The target is a DUF3253 domain-containing protein from Nitrospira.

Target sequence: MVFPAIIVRVHHALEQLGTDCSMEELVTLCPELTWNQVFLAIDYLSRNGQIHVTLDGDRTYRVQAHHADTFSASSAVPAPL

Starting antibody Fv, with heavy (HC) and light (LC) chains each numbered sequentially: VH: QVQLQESGPGLVKPSETLSLTCTVSGFGDGFVTDHWVRQAPGKGLEWLGVIASSGFYFYNTPFTSRLTISVDTSKNQFSLKLSSVTAADTAVYYCARFNATYFDHWGQGTLVTVSS VL: EIVLTQSPDFQSVTPKEKVTITCRASQSIGTYVHWYQQKPDQSPKLLIKHYDQLASGIPSRFSGSGSGTDFTLTINSLEAEDAATYYCQQVLAFFPTFGQGTKLEIK

A model of the two together, with the target as the first chain:
């Protein structure tokens, strides 16, 4: 499966779920994908504003499909660099 | 021809921070991630964590409080910091590149000894 | 976490013999098993990808098989250069994990 198809597949799984989930949960929703493929898709979707990512107190990401006009005004999402 | 090379101090005192850098040369860009894996003397391979070029990371559970992985894309480097080290952290540390399927490139490894 | 248990931990073998190493996963991992060979003082080298596919440049005496939770690495006619430690790895769920390793020595 090529990278664009992986992104679409992961985004679709999050839209179908409708709530937030952990990386571990998301991997189980995409049984044909490896966790590394899911990880890269989440990285891409987050950078393009298509999902919402939060970081729990134990440095664990939770992800959710982006709602229209959603913003993270107070989010401390660990930004690259 | 992607090549990875670890660098950093080979001796670290207990309770201090272990710090390593991996320099990546020869770009095979694309769907890849960069990882740290270690191997204690006479023991098996232990995965530590991963970082994407954007800085997005994931750490192995036992290390979440002590481990920091960072990337500097301007220098083609990513780094490892492991705080509060003990003798149990003595190991050969490898950086490795994962091509979305398997680790296809490994550094040569660097031994870090934690000793007074 | 998916635990991979290899068997045996160690084996002393004679050249030209057939060697079988097993890897058992704590839960189903489909076909997402890789095998690495590591010689003393060297980094690991990919040997088998996707449970049964030889990596580039790997001799045909190596083969992989298995399904679900049980996977096997076979060396059909052992050569002296095959003395090494062999690791299975899963890459399906959570983060990648390695088996504890199987060390082969030549008699």
């Amino acid at each position: 499966m090529v990278f664009p198809a992986i992104i679409v597949r992961v985004h679709h799984a999050l839209e179908q779920l409708g709530t937030d989930c952990s990386m571990e949960e998301l991997v189980t929703l995409c049984p044909e994908l490896t966790w590394n493929q899911v990880f890269l898709a989440i990285d891409y979707l987050s950078r393009n504003g298509q999902i919402h990512v939060t970081l729990d107190g134990d440095r664990t990401y939770r992800v959710q499909a982006h709602h229209a006009d959603t913003f993270s005004a107070s989010s401390a999402v660990p930004a690259p660099l | 021809q992607v090549q990875l090379q670890e660098s950093g101090p080979g001796l670290v005192k207990p309770s201090e921070t272990l710090s390593l850098t991996c320099t990546v040369s020869g770009f095979g860009d694309g769907f890849v991630t960069d990882h740290w894996v270690r191997q204690a003397p006479g023991k098996g391979l232990e995965w530590l964590g991963v970082i994407a070029s954007s800085g997005f990371y994931f750490y192995n559970t036992p290390f979440t409080s002590r481990l920091t992985i960072s990337v500097d894309t301007s220098k083609n480097q990513f780094s490892l910091k492991l705080s509060s080290v003990t003798a149990a952290d003595t190991a050969v540390y490898y950086c490795a590149r994962f091509n979305a399927t398997y680790f296809d490139h490994w550094g040569q490894g660097t031994l870090v000894t934690v000793s007074s | 976490e998916i635990v991979l248990t290899q068997s045996p931990d160690f084996q002393s073998v004679t050249p030209k013999e057939k060697v079988t190493i097993t890897c058992r996963a704590s839960q189903s991992i489909g076909t997402y098993v890789h095998w690495y060979q590591q010689k003393p003082d060297q980094s690991p080298k990919l040997l088998i990808k996707h449970y049964d596919q030889l990596a580039s440049g790997i001799p045909s005496r190596f083969s992989g098989s298995g399904s679900g939770t049980d996977f096997t690495l076979t060396i059909n006619s052992l050569e002296a250069e095959d003395a090494a430690t062999y690791y299975c790895q899963q890459v399906l769920a959570f983060f990648p994990t390695f088996g504890q390793g199987t060390k082969l020595e030549i008699k």

All structures and binding outcomes here are computed, not measured.

## Trial 1: CDR-H3 and CDR-L3

Is HC p.Phe98Met + LC p.Pro96Leu favourable for binding?

Result: No, it is predicted to be unfavourable. HC Phe98 rests against target Asn36, which methionine only grazes, and leucine loses LC Pro96's contact with target Trp35. The original rings probably fit better, and both stay.

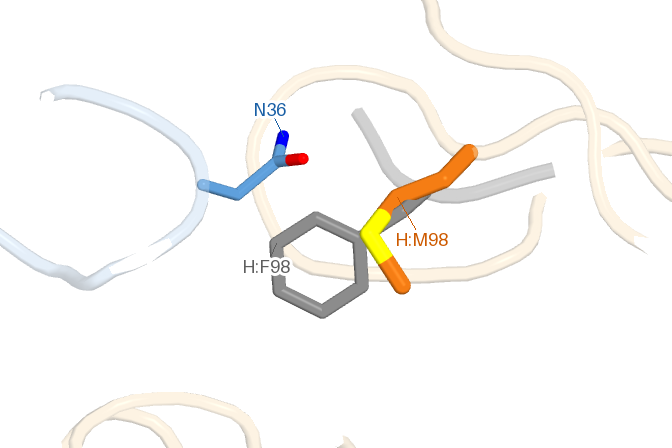
HC p.Phe98Met beside target Asn36, with the old side chain gray, the new orange and target residues blue. Dashes in these pictures mark polar contacts in a single prediction; a bond that most other predictions lack is treated as absent in the text.

## Trial 2: CDR-H2

Does HC p.Ser54Arg + HC p.Gly55Ala damage the interface?

Result: Yes, predicted binding suffers. HC Ser54 hydrogen-bonds to target Asp43. Arginine loses that bond and brings positive charge near target Arg47, probably repelling it. HC position 55 makes no lasting contact either way. Neither substitution is kept.

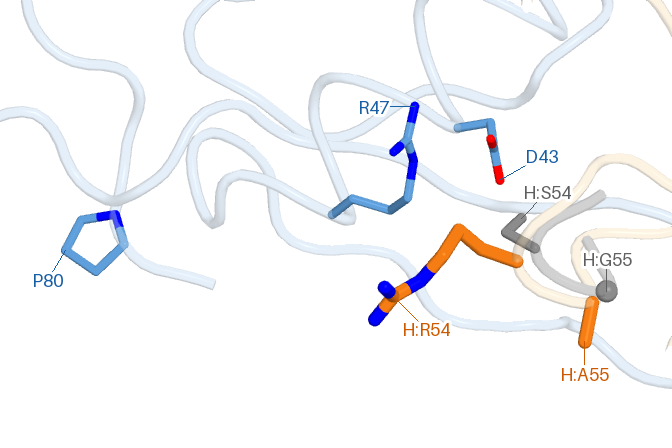
HC p.Ser54Arg + HC p.Gly55Ala near target Asp43 and Arg47.

## Trial 3: CDR-H2 and CDR-L3

Which way does binding move with HC p.Val50Ile + LC p.Val91Lys?

Result: Sharply downward, the prediction says. HC Val50 lies against target Phe39, while LC Val91 skims target Thr34 and Trp35. The variant cannot be placed reliably, so contacts cannot explain the drop. Both valines stay.

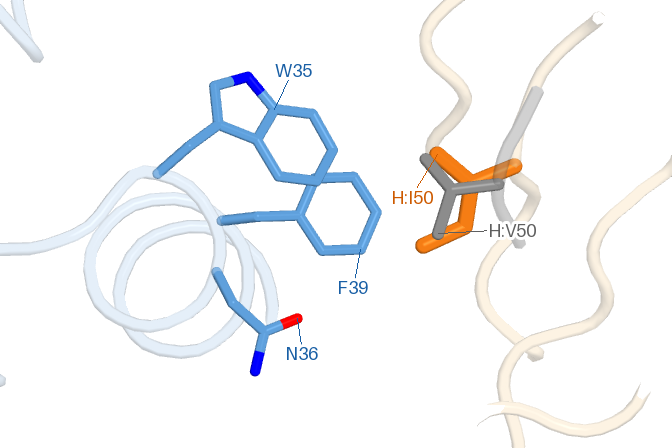
HC p.Val50Ile with target Trp35, Asn36 and Phe39.

## Trial 4: CDR-H1 and CDR-H2

Does HC p.Phe31Tyr + HC p.Phe58Arg improve on the best design so far?

Result: Yes, predicted binding improves, and both carry forward. HC position 58 trades contact with target Met23 for a salt bridge to target Glu24 and packing against Thr60. HC position 31 still meets target Phe3. The charge pairing plausibly helps, though it is not tested alone.

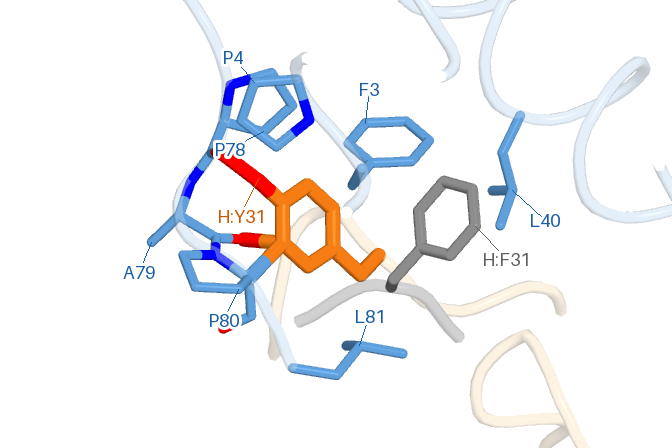
HC p.Phe31Tyr with target Phe3, Pro4 and Leu40.

## Trial 5: CDR-H3 and CDR-L1

Is HC p.Ala100Trp + LC p.Tyr32Ser a favourable change?

Result: No, modelled binding weakens. Tryptophan reaches target Phe3, Ile6 and Leu40, a hydrophobic patch that alanine scarcely approaches. Serine, however, gives up most of LC Tyr32's contact with target Thr34, which may outweigh that gain. The pair is dropped.

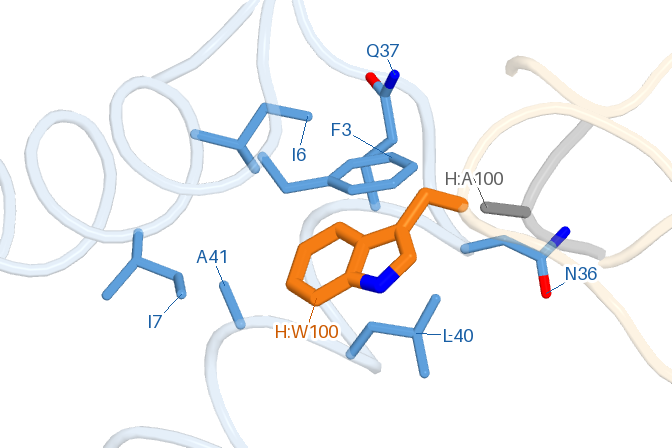
HC p.Ala100Trp with target Phe3, Ile6 and Leu40.

## Trial 6: CDR-H2 and CDR-L3

Does HC p.Val50Trp + LC p.Pro96Val harm the interface?

Result: Yes, predicted binding suffers greatly. Both original residues touch target Trp35, and HC Val50 also meets target Phe39. Tryptophan may be too bulky here, but no dependable bound structure emerges to confirm it. Neither is kept.

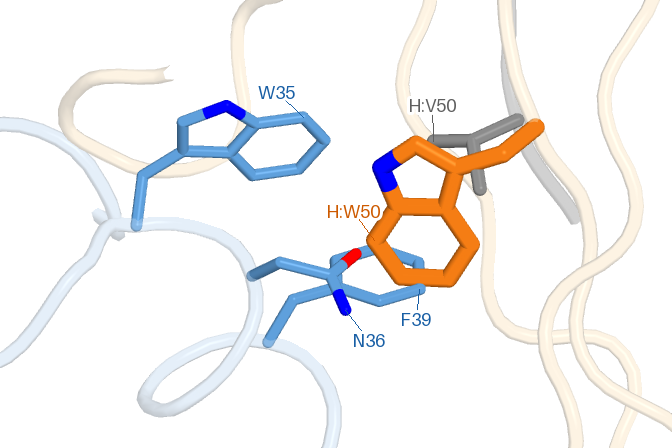
HC p.Val50Trp laid onto the earlier design's pose, beside target Trp35 and Phe39.

## Trial 7: CDR-H1 and CDR-L3

In which direction does HC p.Thr33Tyr + LC p.Phe95Met shift binding?

Result: Downward in the prediction. Tyrosine preserves threonine's hydrogen bond to target Asn36 and its packing against Phe39 and Leu40, while methionine loses only a faint touch on target Trp35. The contacts leave the decline unexplained. Both are discarded.

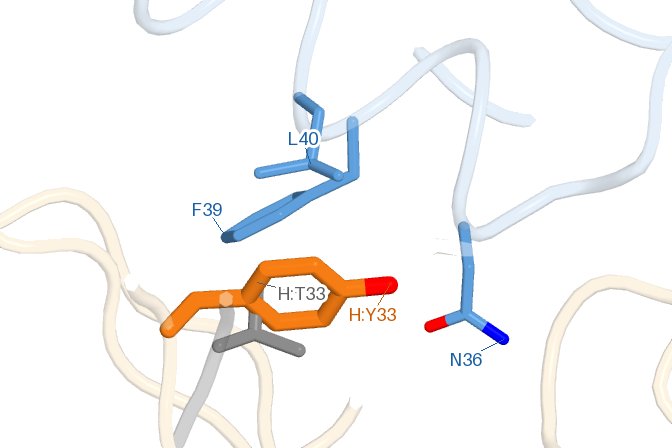
HC p.Thr33Tyr with target Asn36, Phe39 and Leu40.

## Trial 8: CDR-H2

Does the HC p.Tyr57Pro + HC p.Arg58Phe variant outperform the best design so far?

Result: No, predicted binding declines steeply. Proline largely loses tyrosine's packing against target Leu55 and Tyr61, and may strain the backbone. Phenylalanine meets target Met23, Phe39 and Tyr61 but cannot form the salt bridge to target Glu24. Neither carries forward.

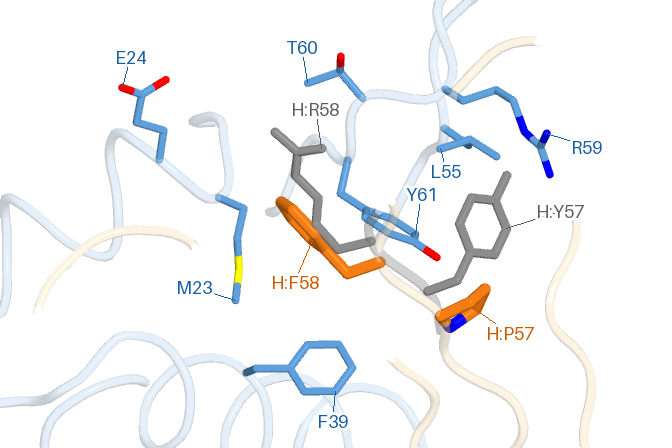
HC p.Tyr57Pro + HC p.Arg58Phe near target Glu24, Leu55 and Tyr61.

## Trial 9: CDR-H1

Does HC p.Asp29Met + HC p.Tyr31Phe favour binding?

Result: It is predicted to be neutral. HC position 29 has no stable contact, and either ring at HC position 31 meets target Phe3, suggesting that the hydroxyl matters little. The best design so far stands.

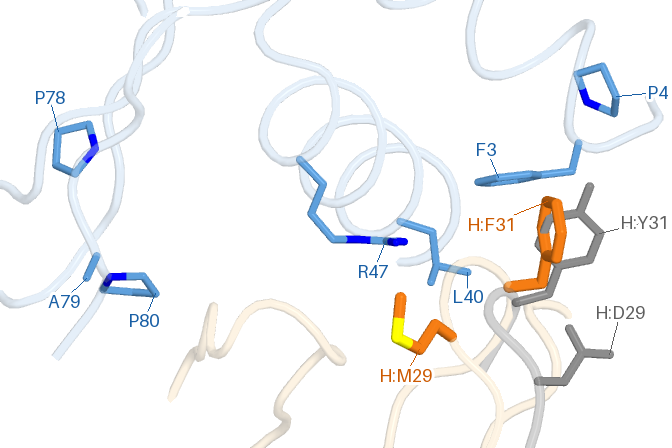
HC p.Asp29Met + HC p.Tyr31Phe with target Phe3 and Pro4.

## Trial 10: CDR-H1 and CDR-H2

Is the interface damaged by HC p.Thr33Gln + HC p.Tyr57His?

Result: Yes, binding is expected to suffer. Glutamine retains threonine's contacts, but HC position 57 exchanges packing against target Leu55 and Tyr61 for a backbone hydrogen bond to the latter. HC framework hydrogen bonds to target Arg59 also vanish, suggesting that this edge loosens. Both substitutions are dropped.

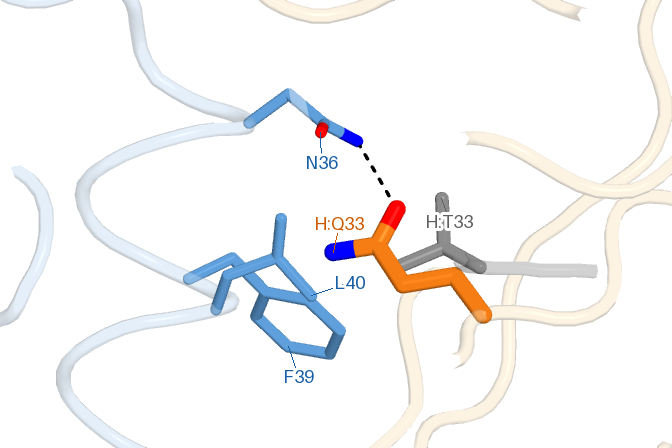
HC p.Thr33Gln with target Asn36, Phe39 and Leu40.

## Trial 11: CDR-H2 and CDR-L3

Which way does HC p.Phe56Ile + LC p.Leu92Arg move binding?

Result: Upward in the prediction, and both are kept. Isoleucine loses target Ser46 and Val53 but still covers target Phe39, Ile42, Asp43 and Tyr61. The long arginine hydrogen-bonds to target Val27's backbone and lies against Pro31, while the backbone bond to target Trp35 passes from LC position 92 to LC Val91. That added reach may help, but neither substitution is isolated.

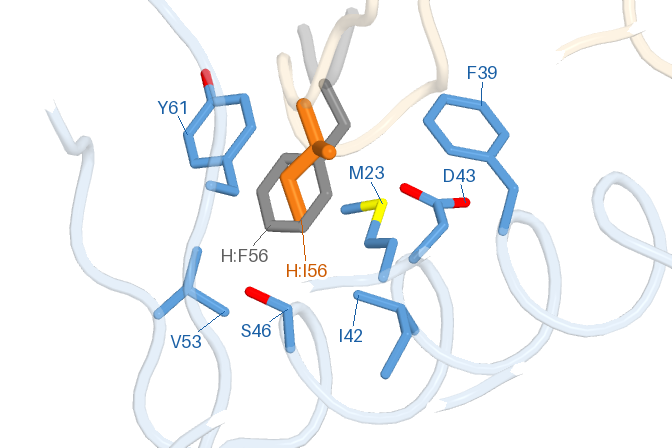
HC p.Phe56Ile with target Phe39, Ile42 and Tyr61.

## Trial 12: CDR-H2

Does HC p.Ala52Phe + HC p.Ser53Glu improve on the best design so far?

Result: No, computed binding falls sharply. Glutamate gains a salt bridge to target Arg47, and phenylalanine adds target Leu40. Yet HC Thr33 and HC Val50 lose target Phe39, and the threonine's bond to target Asn36 breaks. The ring probably displaces its neighbours. Neither is adopted.

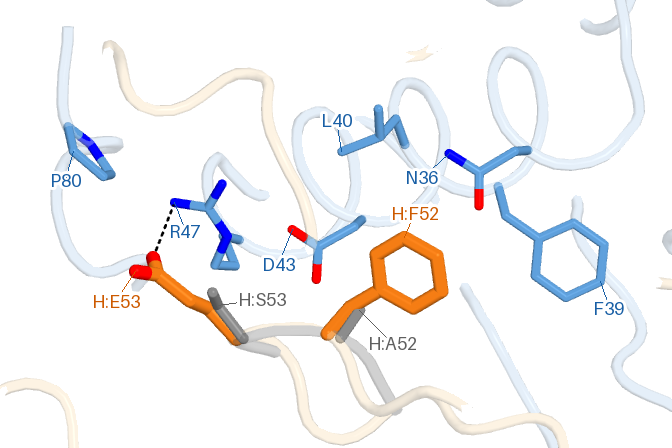
HC p.Ala52Phe + HC p.Ser53Glu near target Phe39, Asp43 and Arg47.

## Trial 13: CDR-H1 and CDR-H3

Is HC p.Tyr31Asp + HC p.Ala100Leu favourable for binding?

Result: Yes, it is predicted to be favourable, and both carry forward. Aspartate maintains contact with target Phe3. Where alanine only skims the surface, leucine settles against target Phe3, Ile6 and Gln37, with a backbone hydrogen bond to the last. Covering this largely hydrophobic patch probably helps, though aspartate may contribute.

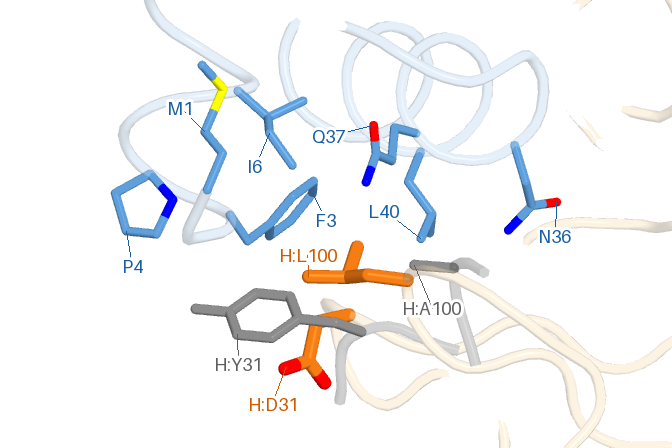
HC p.Tyr31Asp + HC p.Ala100Leu near target Phe3, Ile6 and Gln37.

## Trial 14: CDR-H2 and CDR-L3

Does HC p.Ala52Phe + LC p.Ala93Lys damage the interface?

Result: Yes, modelled binding suffers. Lysine hardly engages the target. Phenylalanine again reaches target Leu40, but HC Thr33, His35 and Val50 lose contact with target Phe39, Asn36 and Trp35 respectively, consistent with crowding. Both alanines stay.

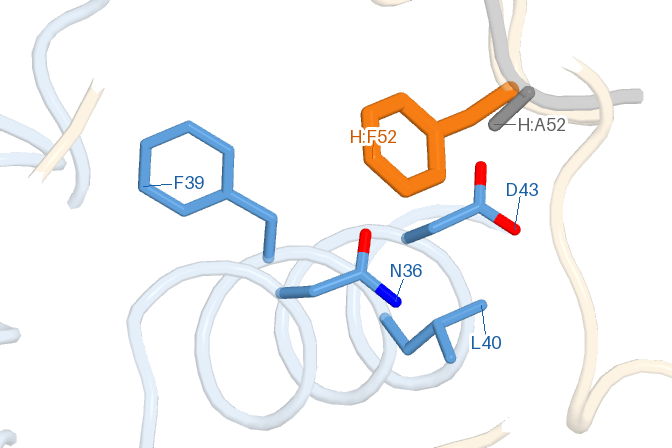
HC p.Ala52Phe with target Phe39, Leu40 and Asp43.

## Trial 15: CDR-H1 and CDR-H2

In which direction does binding shift with HC p.Thr33Ser + HC p.Ser53Glu?

Result: No shift is predicted. Serine keeps the hydrogen bond to target Asn36 but, lacking threonine's methyl group, loses target Leu40. Glutamate touches target Arg47 without a salt bridge. Gains and losses may cancel, and neither substitution is kept.

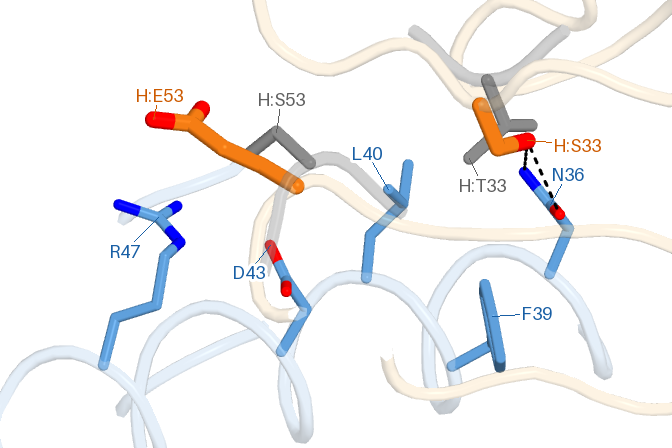
HC p.Thr33Ser + HC p.Ser53Glu near target Asn36, Leu40 and Arg47.

## Trial 16: CDR-L3

Does the LC p.Val91Gln + LC p.Arg92Val variant bind better than the best design so far?

Result: No, predicted binding declines. Glutamine leans on target Trp35, but both positions lose their backbone hydrogen bonds to it. Valine's short, nonpolar side chain also cannot replace arginine's bonds to the target backbone at Val27 and Leu33. The pair is dropped.

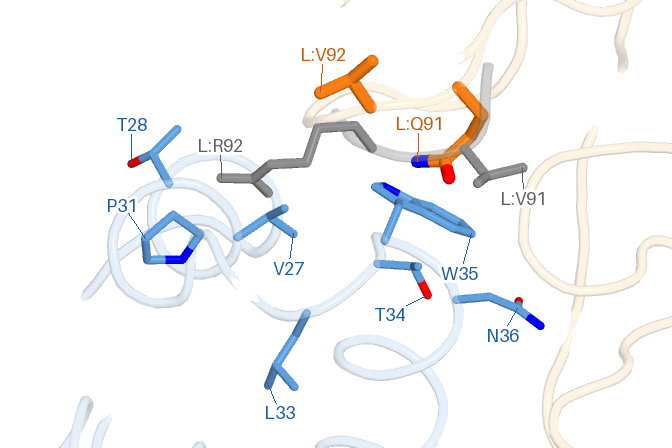
LC p.Val91Gln + LC p.Arg92Val near target Val27, Leu33 and Trp35.

## Trial 17: CDR-H1 and CDR-H2

Is HC p.Asp31Tyr + HC p.Ala52Phe a favourable change?

Result: No, it is predicted to be strongly unfavourable. Tyrosine still meets target Phe3 and phenylalanine adds target Leu40, but HC Thr33 and Val50 lose target Phe39. Every pairing with HC Phe52 fares worse, which implicates its bulk without isolating it. Neither is retained.

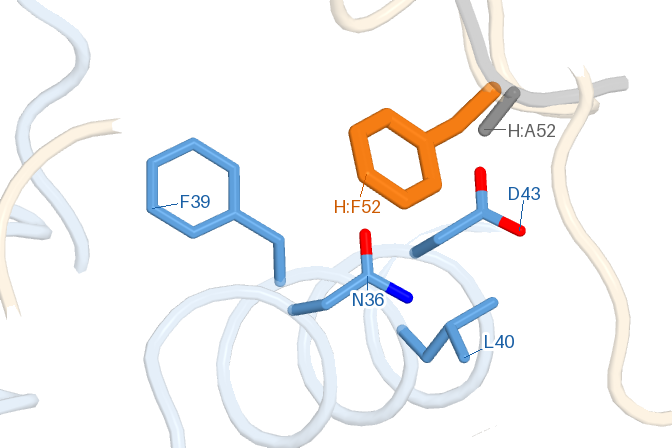
HC p.Ala52Phe beside target Asn36, Phe39 and Leu40.

## Trial 18: CDR-H1 and CDR-H2

Does HC p.Val32Met + HC p.Val50Leu harm the interface?

Result: Yes, binding is expected to suffer. HC position 32 remains peripheral, and leucine still meets target Trp35 and Phe39. However, hydrogen bonds from HC His35 to target Asn36 and LC Val91 to target Trp35 disappear, perhaps because leucine nudges the surfaces apart. Both substitutions are discarded.

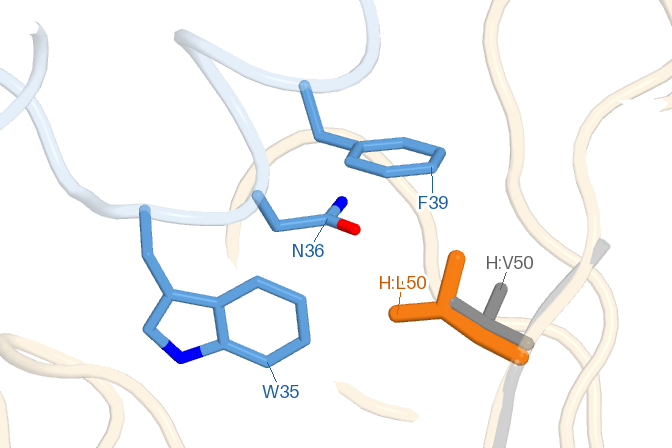
HC p.Val50Leu with target Trp35, Asn36 and Phe39.

## Which design is best overall?

The design from trial 13 is predicted to bind far better than the start. It carries HC p.Phe31Asp + HC p.Phe56Ile + HC p.Phe58Arg + HC p.Ala100Leu + LC p.Leu92Arg.

Final sequence: VH: QVQLQESGPGLVKPSETLSLTCTVSGFGDGDVTDHWVRQAPGKGLEWLGVIASSGIYRYNTPFTSRLTISVDTSKNQFSLKLSSVTAADTAVYYCARFNLTYFDHWGQGTLVTVSS VL: EIVLTQSPDFQSVTPKEKVTITCRASQSIGTYVHWYQQKPDQSPKLLIKHYDQLASGIPSRFSGSGSGTDFTLTINSLEAEDAATYYCQQVRAFFPTFGQGTKLEIK

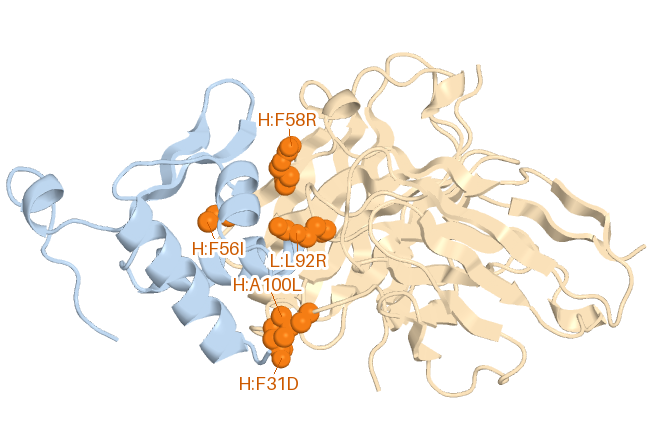
The final complex, with the target pale blue, the binder pale orange and side chains that differ from the start as orange spheres.

## What does this target want from a binder?

The predictions favour compact side chains against the target helix bearing Trp35, Asn36 and Phe39: HC Val50, HC Ala52 and a small hydroxyl-bearing residue at HC position 33. Around this centre they favour hydrophobic packing, from HC Ile56 near target Ile42 and HC Leu100 on target Phe3 and Ile6, along with the rings of HC Tyr57, HC Phe98 and LC Tyr32.

The favoured polar pairings are HC Arg58 with target Glu24, HC Ser54 with target Asp43, and LC Arg92 with the target backbone at Val27 and Leu33.

Because substitutions come in pairs, individual roles remain inferences. Still, the predictions argue against enlarging HC positions 50 and 52, placing proline at HC position 57, bringing positive charge near target Arg47, or disturbing CDR-L3's backbone bonds to target Trp35.